The binder covers a surface of the flavin prenyltransferase UbiX made of short helical stretches, neighbouring strands and the loops between them. Lysines and polar side chains lie here among exposed hydrophobic groups. All structures are models, and every gain, loss or tie in binding is computed rather than measured.

The target sequence is: MRIIVAVTGASGINYALALLEELKHQKIEVHLIISEWASVVLKKETNKKINDLKKLAHKTYSNTNLAASISSSSFLVDGMIIIPSSIKTISEIVHAHTNTLITRCADNMLKIKKPLVIGLRETPLSGPTLENLWELSLYGAIIFPLSPAFYHNPKKISDLEAFITGKALDLLGIKNNTFNRWETK

The starting binder, a 70-residue minibinder, is: SIEEFRKELREIEEELAKLKGASPEERARLYSKMSVVWSQLLEEDDDDEETDELMDTLEDYFELWEKRSQ

Backbone model:
């Protein structure tokens, strides 16, 4: 199985780390795209380095590398997740503005009808942003707020990260048990 | 090479020191230069501690660029 993971310069990069660690554990072929500002956010929010992210992926690409193999819709992948996604990235995708590797790959997912998961942490949201998200959902993208539920009885931050990771994997069609699911006991 | 990247980072640091008086075009040019260097470092196959150090420095430079660009 082959997945594109894109990391942009928004708060919540800890969720990307948790997801990448689980994808690596499950031996999923991950193609990782990183923006410059994602690198800055990583430094501010974590004690991790960019090479710690690169080690979790099969291959890592700059968001400016439009010559990359994954920029072609003929490079077949099983899905894509942007986690976290900036509001700028959402606006670019919904309007088919494909200047970057992330937006090019996202547009390819919409064209070939593969899963495109948009991990959104931003709060609050403006009316224009809500309209963009609504339209993007109509185009077939999966809008995935990075807002964990609490019914799994979390005790520490990593429990919240595990919930978000498991939900992201569900949306990508990857079996997992990273959190206690809501079941009738 | 690592030495070539170190030289480019020193040049970027000097340009950042002059940023507050720079035109919007000069600010954008410096950002583009920083972005090229960052992309080259990111796509290096060598995951050693020296590339980590250079990327860490460049991350600080992006923040300085942001602060000094108003």
């Amino acid at each position: 199985m082959r997945i594109i993971v894109a990391v942009t310069g928004a708060s919540g990069i800890n969720y990307a780390l948790a997801l990448l660690e689980e994808l690596k554990h499950q031996k999923i072929e991950v193609h990782l795209i990183i923006s410059e500002w994602a690198s800055v956010v990583l430094k501010k929010e974590t004690n991790k380095k960019i090479n710690d992210l690169k080690k979790l992926a099969h291959k890592t690409y700059s968001n400016t590398n439009l010559a990359a193999s994954i920029s072609s819709s003929s490079f077949l992948v099983d899905g894509m997740i942007i986690i976290p996604s900036s509001i700028k990235t959402i606006s670019e995708i919904v309007h088919a503005h494909t200047n970057t590797l992330i937006t090019r790959c996202a547009d390819n997912m919409l064209k070939i009808k593969k899963p495109l998961v948009i991990g959104l942490r931003e709060t609050p949201l403006s009316g224009p942003t809500l309209e963009n998200l609504w339209e993007l959902s109509l185009y077939g993208a999966i809008i995935f707020p990075l807002s964990p539920a609490f019914y799994h009885n979390p005790k520490k931050i990593s429990d919240l990260e595990a919930f978000i990771t498991g939900k992201a994997l569900d949306l990508l069609g990857i079996k997992n048990n990273t959190f206690n699911r809501w079941e009738t006991k | 090479s690592i030495e070539e990247f170190r030289k480019e980072l020193r040049e970027i640091e000097e340009e950042l020191a002059k940023l507050k008086g720079a035109s919007p075009e000069e600010r954008a040019r410096l950002y583009s230069k920083m972005s090229v260097v960052w992309s080259q470092l990111l796509e290096e196959d060598d995951d050693d501690e020296e590339t980590d150090e250079l990327m860490d420095t460049l991350e600080d430079y992006f923040e300085l660029w942001e602060k000094r660009s108003q």

The binder's second helix runs past target Ile34 to Ser39 and Thr60 to Asn65. The following loop meets target Asn51 and Lys54, and the third helix faces target Trp37, Val40, Lys43, Lys44, Lys49 and Ile50. Each candidate carries swaps in the binder and is compared with the parent, the best design so far.

After D52T, the binder is predicted to bind about as well as the parent, which is retained. Asp52, on the third helix, packs against target Lys49 and Asn51 and hydrogen-bonds to the latter. Threonine keeps only the Lys49 contact, so this bond to Asn51 appears dispensable.

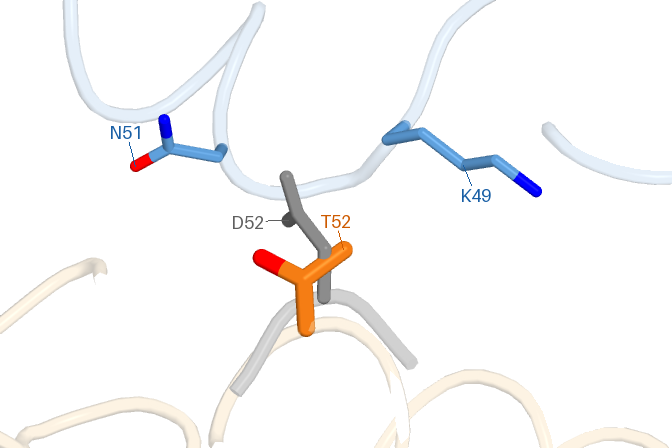
D52T beside target Lys49 and Asn51, with the old side chain gray, the new one orange and target residues blue. Only one of the repeated predictions is pictured each time, with dashes for its possible hydrogen bonds; the text follows the consensus of the predictions, so the two can differ.

L58I makes predicted binding stronger and is carried forward. Neither leucine nor isoleucine at this third-helix position touches the target consistently. Binder Trp38 gains contact with target Ser62, while binder Leu42 and Glu43 lose their packing on target Lys54 and Tyr61, respectively. The branched side chain may adjust how the helices sit, but the contacts do not explain the gain.

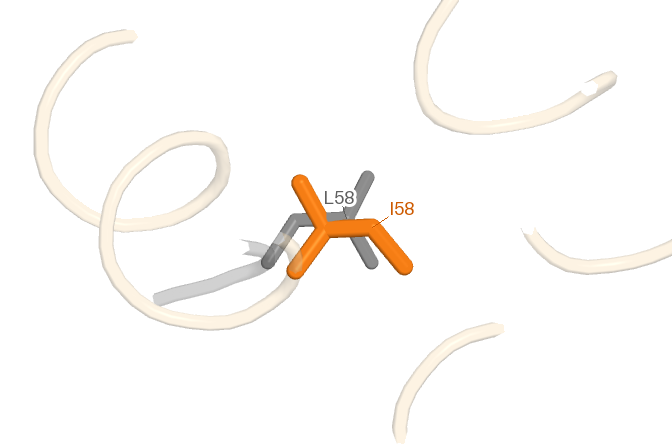
L58I, with no target residue near enough to draw.

The candidate W38Y/E44S/E59Q is classed as affinity-enhancing in the prediction and becomes the parent. Trp38 lies across target Ile34 to Ser39 and reaches target Ser62. The smaller tyrosine still packs on target Ser35, Glu36 and Ser39, and it hydrogen-bonds to the backbone of target Ile34 and Ser35. Gln59 bonds to the backbone of target Ser39, a residue Glu59 also bonds to, while Ser44 preserves the loop's backbone bond to target Lys54. Tyrosine's hydroxyl and glutamine's amide can both donate to backbone carbonyls, which may help, although no swap can be credited alone.

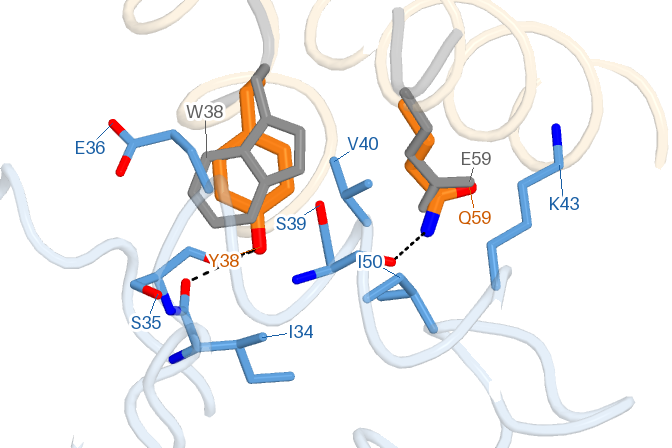
W38Y and E59Q among target Ile34, Ser35, Glu36, Ser39, Val40, Lys43 and Ile50.

As a result of Y31N/L42F/E63Q, predicted affinity falls sharply. Phe42 keeps the contacts of Leu42 and adds target Ile50 and Tyr61, yet neighbouring binder Glu43 loses its packing on target Tyr61 and Asn65, so the ring may crowd the site. Neutral Gln63 gives up the salt bridge to target Lys44, and Asn31 loses tyrosine's glancing contact with target Glu36. Their shares of the loss cannot be separated.

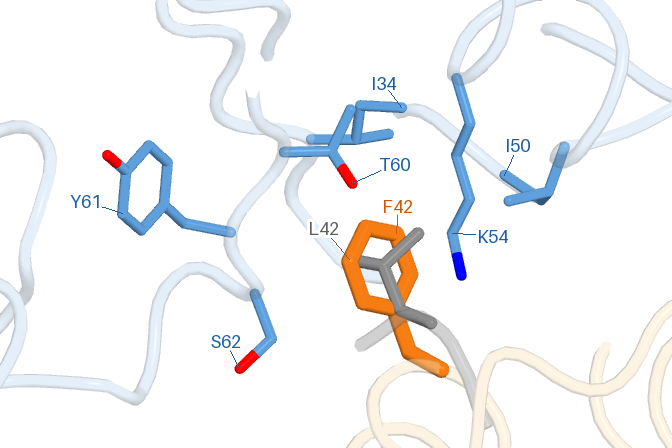
L42F with target Ile34, Ile50, Lys54, Thr60, Tyr61 and Ser62.

Between the parent and the L41W/L42Q/E43D/D47F candidate, the better predicted binder is the parent, by a wide margin. The candidate cannot be placed reliably on the target, so only the old contacts offer clues. Binder Leu41 and Asp47 are peripheral, whereas Leu42 nestles against target Ile34, Lys54, Thr60 and Ser62, and Glu43 bonds to target Ser62 and Asn65. Making the leucine polar and shortening the glutamate could undo both neighbouring holds.

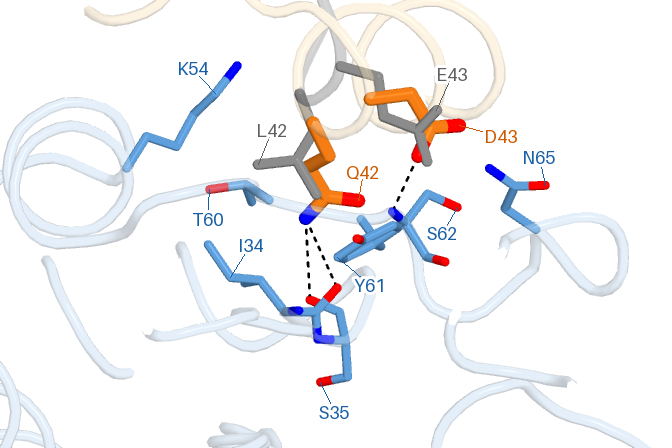
L42Q and E43D near target Ile34, Ser35, Lys54, Thr60, Tyr61, Ser62 and Asn65.

For L41K/S44E/D60W, the prediction is a severe impairment. Position 41 only grazes target Lys54 with either side chain, and Glu44 makes the same backbone bond as serine. The clearest change is at target Lys43: Trp60 cannot replace the salt bridge of Asp60, and binder Asp56 and Gln59 also lose contacts with this lysine. That loosening is a plausible cause, though an added lysine near target Lys54 could also be unfavourable.

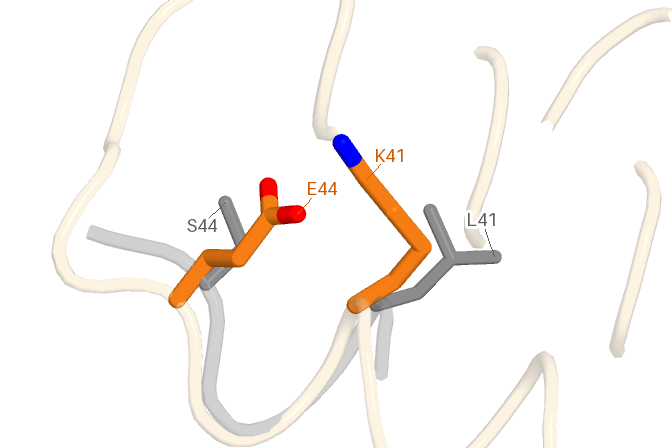
S44E and L41K, with no target residue close enough to be shown.

With D47T, the binder is expected to match the parent in affinity, and the swap is set aside. In the loop, Asp47 only brushes target Asn51, whereas threonine packs against it and adds a backbone hydrogen bond. Binder Asp52 also gains packing on target Lys49 and Asn51, but these additions bring no clear benefit.

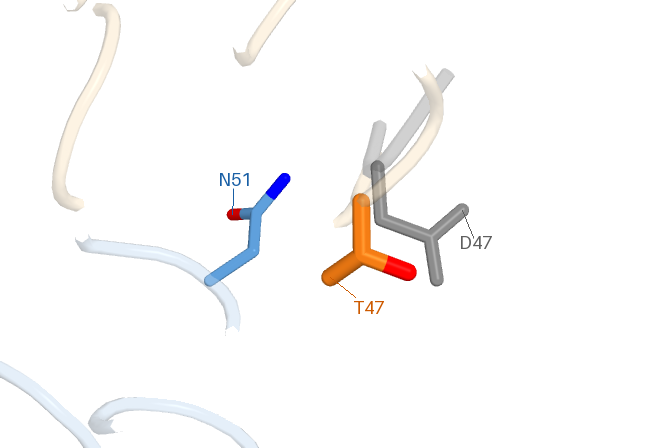
D47T next to target Asn51.

Q59M makes computed binding weaker. Methionine retains glutamine's packing on target Ser39 and Lys43 and adds Val40, but loses the hydrogen bond to the backbone of target Ser39. Extra hydrophobic contact apparently does not compensate for the missing amide.

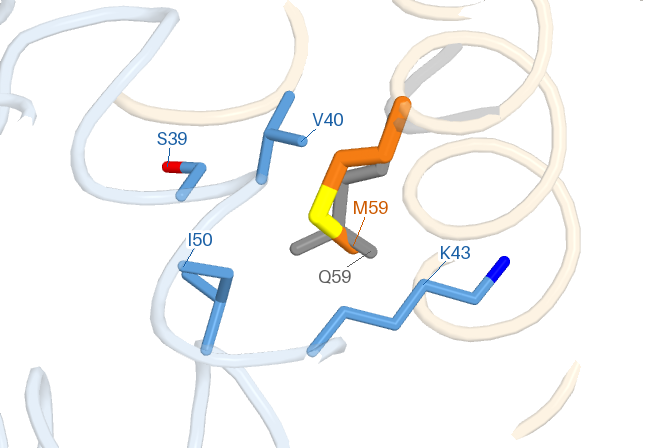
Q59M with target Ser39, Val40, Lys43 and Ile50.

The candidate M55L/F62K/E66L is predicted to be strongly affinity-lowering. Leu55 and Leu66 keep their predecessors' contacts with target Ile50 and Trp37, respectively. Lys62 forms a salt bridge with target Glu36 but surrenders the packing of Phe62 on Glu36, Trp37 and Val40, and binder Tyr38 loses its bonds to the target backbone. An exposed ion pair may be a poor substitute for the ring, although the other swaps could contribute.

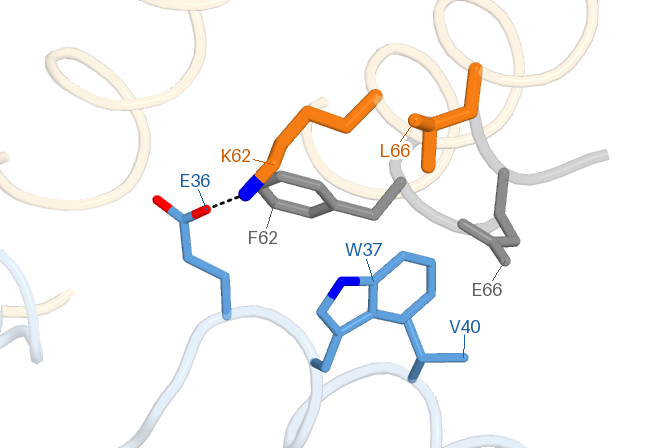
F62K and E66L facing target Glu36, Trp37 and Val40.

Following D47T/D48S/D56S/K67E, predicted affinity increases, and all these swaps pass into the new parent. Thr47 and Ser48 make backbone hydrogen bonds to target Asn51, which the aspartates scarcely engage, and binder Thr51 now bonds to it too. Ser56 trades aspartate's salt bridge with target Lys49 for an added hydrogen bond to target Lys43. Position 67 remains out of contact. Small hydroxyl-bearing residues may let the loop and helix settle closer. Since D47T alone is neutral, the gain presumably needs at least one of its companions.

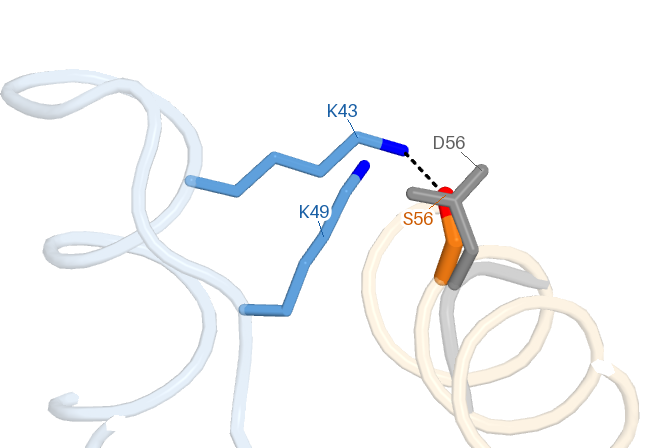
D56S with target Lys43 and Lys49.

Of the parent and the E43A candidate, the parent is predicted to bind better. At the end of the second helix, Glu43 packs on target Tyr61 and Asn65 and hydrogen-bonds to Asn65 and the backbone of target Ser62. Alanine keeps none of this, which suggests that the position needs both reach and a polar tip.

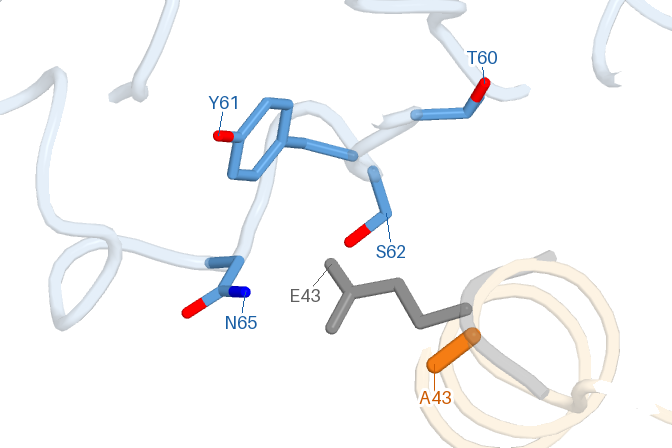
E43A opposite target Thr60, Tyr61, Ser62 and Asn65.

F62L is modelled as a major impairment. Phe62 rests on target Glu36 and Val40, whereas leucine merely skims Glu36. Binder Tyr38 again loses its bonds to the backbone of target Ile34 and Ser35. This single swap suggests that hydrophobicity is not enough, and that the ring both covers the target helix and helps position the tyrosine.

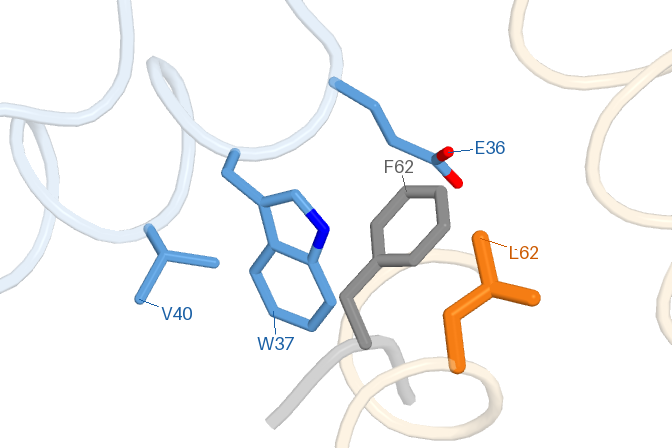
F62L beside target Glu36, Trp37 and Val40.

After L42M/D52K/S56W/Q59S, the binder is expected to show a large loss in affinity, and no dependable complex emerges. The swaps alter the packing residue at 42, put a positive charge where Asp52 meets target Lys49, add bulk where Ser56 bonds to target Lys43, and shorten the glutamine that reaches the backbone of target Ser39. Any of them could be responsible.

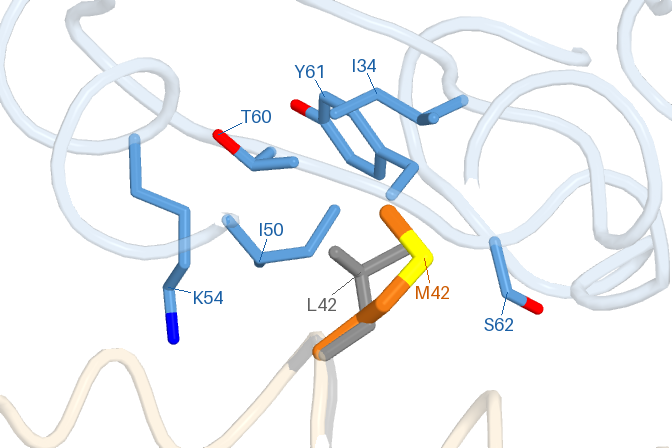
L42M, overlaid on the parent's pose, with target Ile34, Ile50, Lys54, Thr60, Tyr61 and Ser62.

E66N leaves predicted binding essentially unchanged, and the parent stays. Near the end of the third helix, Glu66 leans on target Trp37, while the shorter asparagine makes no lasting contact. This edge of the interface seems to contribute little.

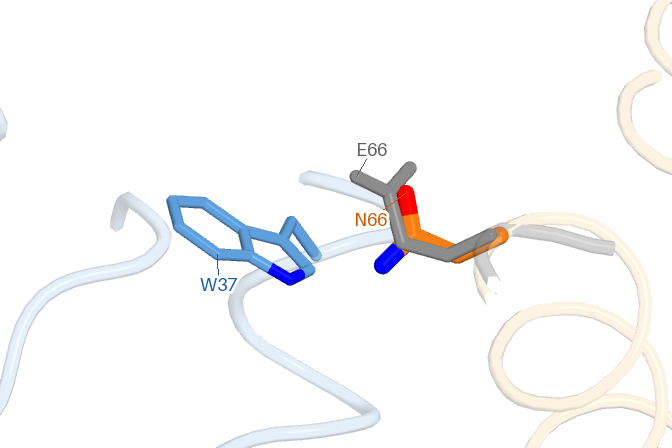
E66N near target Trp37.

The candidate S35V/Y38L/F62V/E63Y is rated as markedly affinity-lowering in the models. Val35 replaces a hydrogen bond to target Glu36 with packing, and Leu38 touches only Glu36, losing tyrosine's bonds to the target backbone. Val62 contacts target Trp37 and Val40 but leaves Glu36, and Tyr63 packs on target Lys44 without glutamate's salt bridge. The loss fits the removal of polar contacts and of both aromatic rings at 38 and 62, but cannot be assigned to one swap.

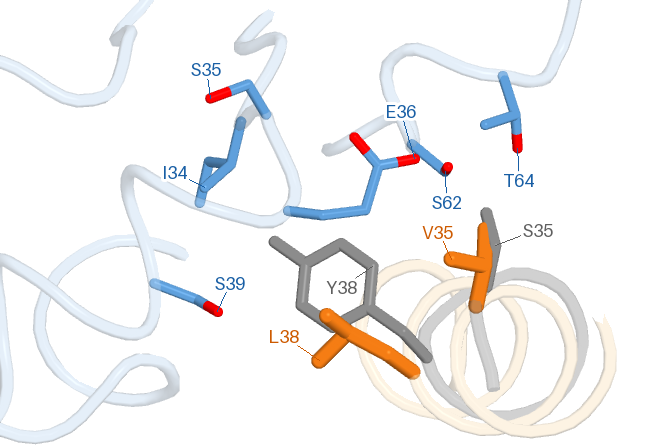
Y38L and S35V with target Ile34, Ser35, Glu36, Ser39, Ser62 and Thr64.

The best design overall carries W38Y/E44S/D47T/D48S/D56S/L58I/E59Q/K67E. It is predicted to bind far better than the starting binder, through a confidently modelled interface.

Its sequence is: SIEEFRKELREIEEELAKLKGASPEERARLYSKMSVVYSQLLESDDTSEETDELMSTIQDYFELWEERSQ

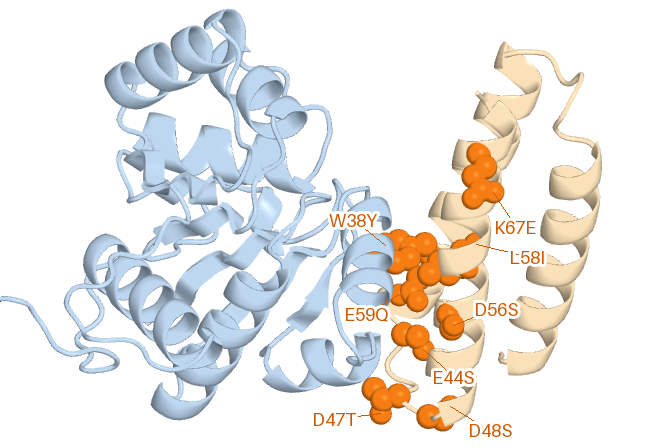
The final complex, with the target pale blue, the binder pale orange and side chains that differ from the start as orange spheres.

The predictions favour a binder with phenylalanine at 62 over target Glu36 and Val40, glutamate at 43 reaching target Ser62 and Asn65, and glutamine at 59 bonding to the backbone of target Ser39. Single swaps support each of these, as they do isoleucine at 58, away from the interface. Evidence from combined swaps is less direct. It favours tyrosine at 38 against the backbone of target Ile34 and Ser35, leucine at 42 between the target's strands and Lys54, small polar residues at 47, 48 and 56 near target Asn51 and Lys43, and acids at 60 and 63 opposite target Lys43 and Lys44. Binder positions 52 and 66 tolerate the small polar replacements tried singly. The models argue against shrinking the ring at 62, truncating Glu43, or exchanging well-placed hydrogen bonds and salt bridges for hydrophobic bulk.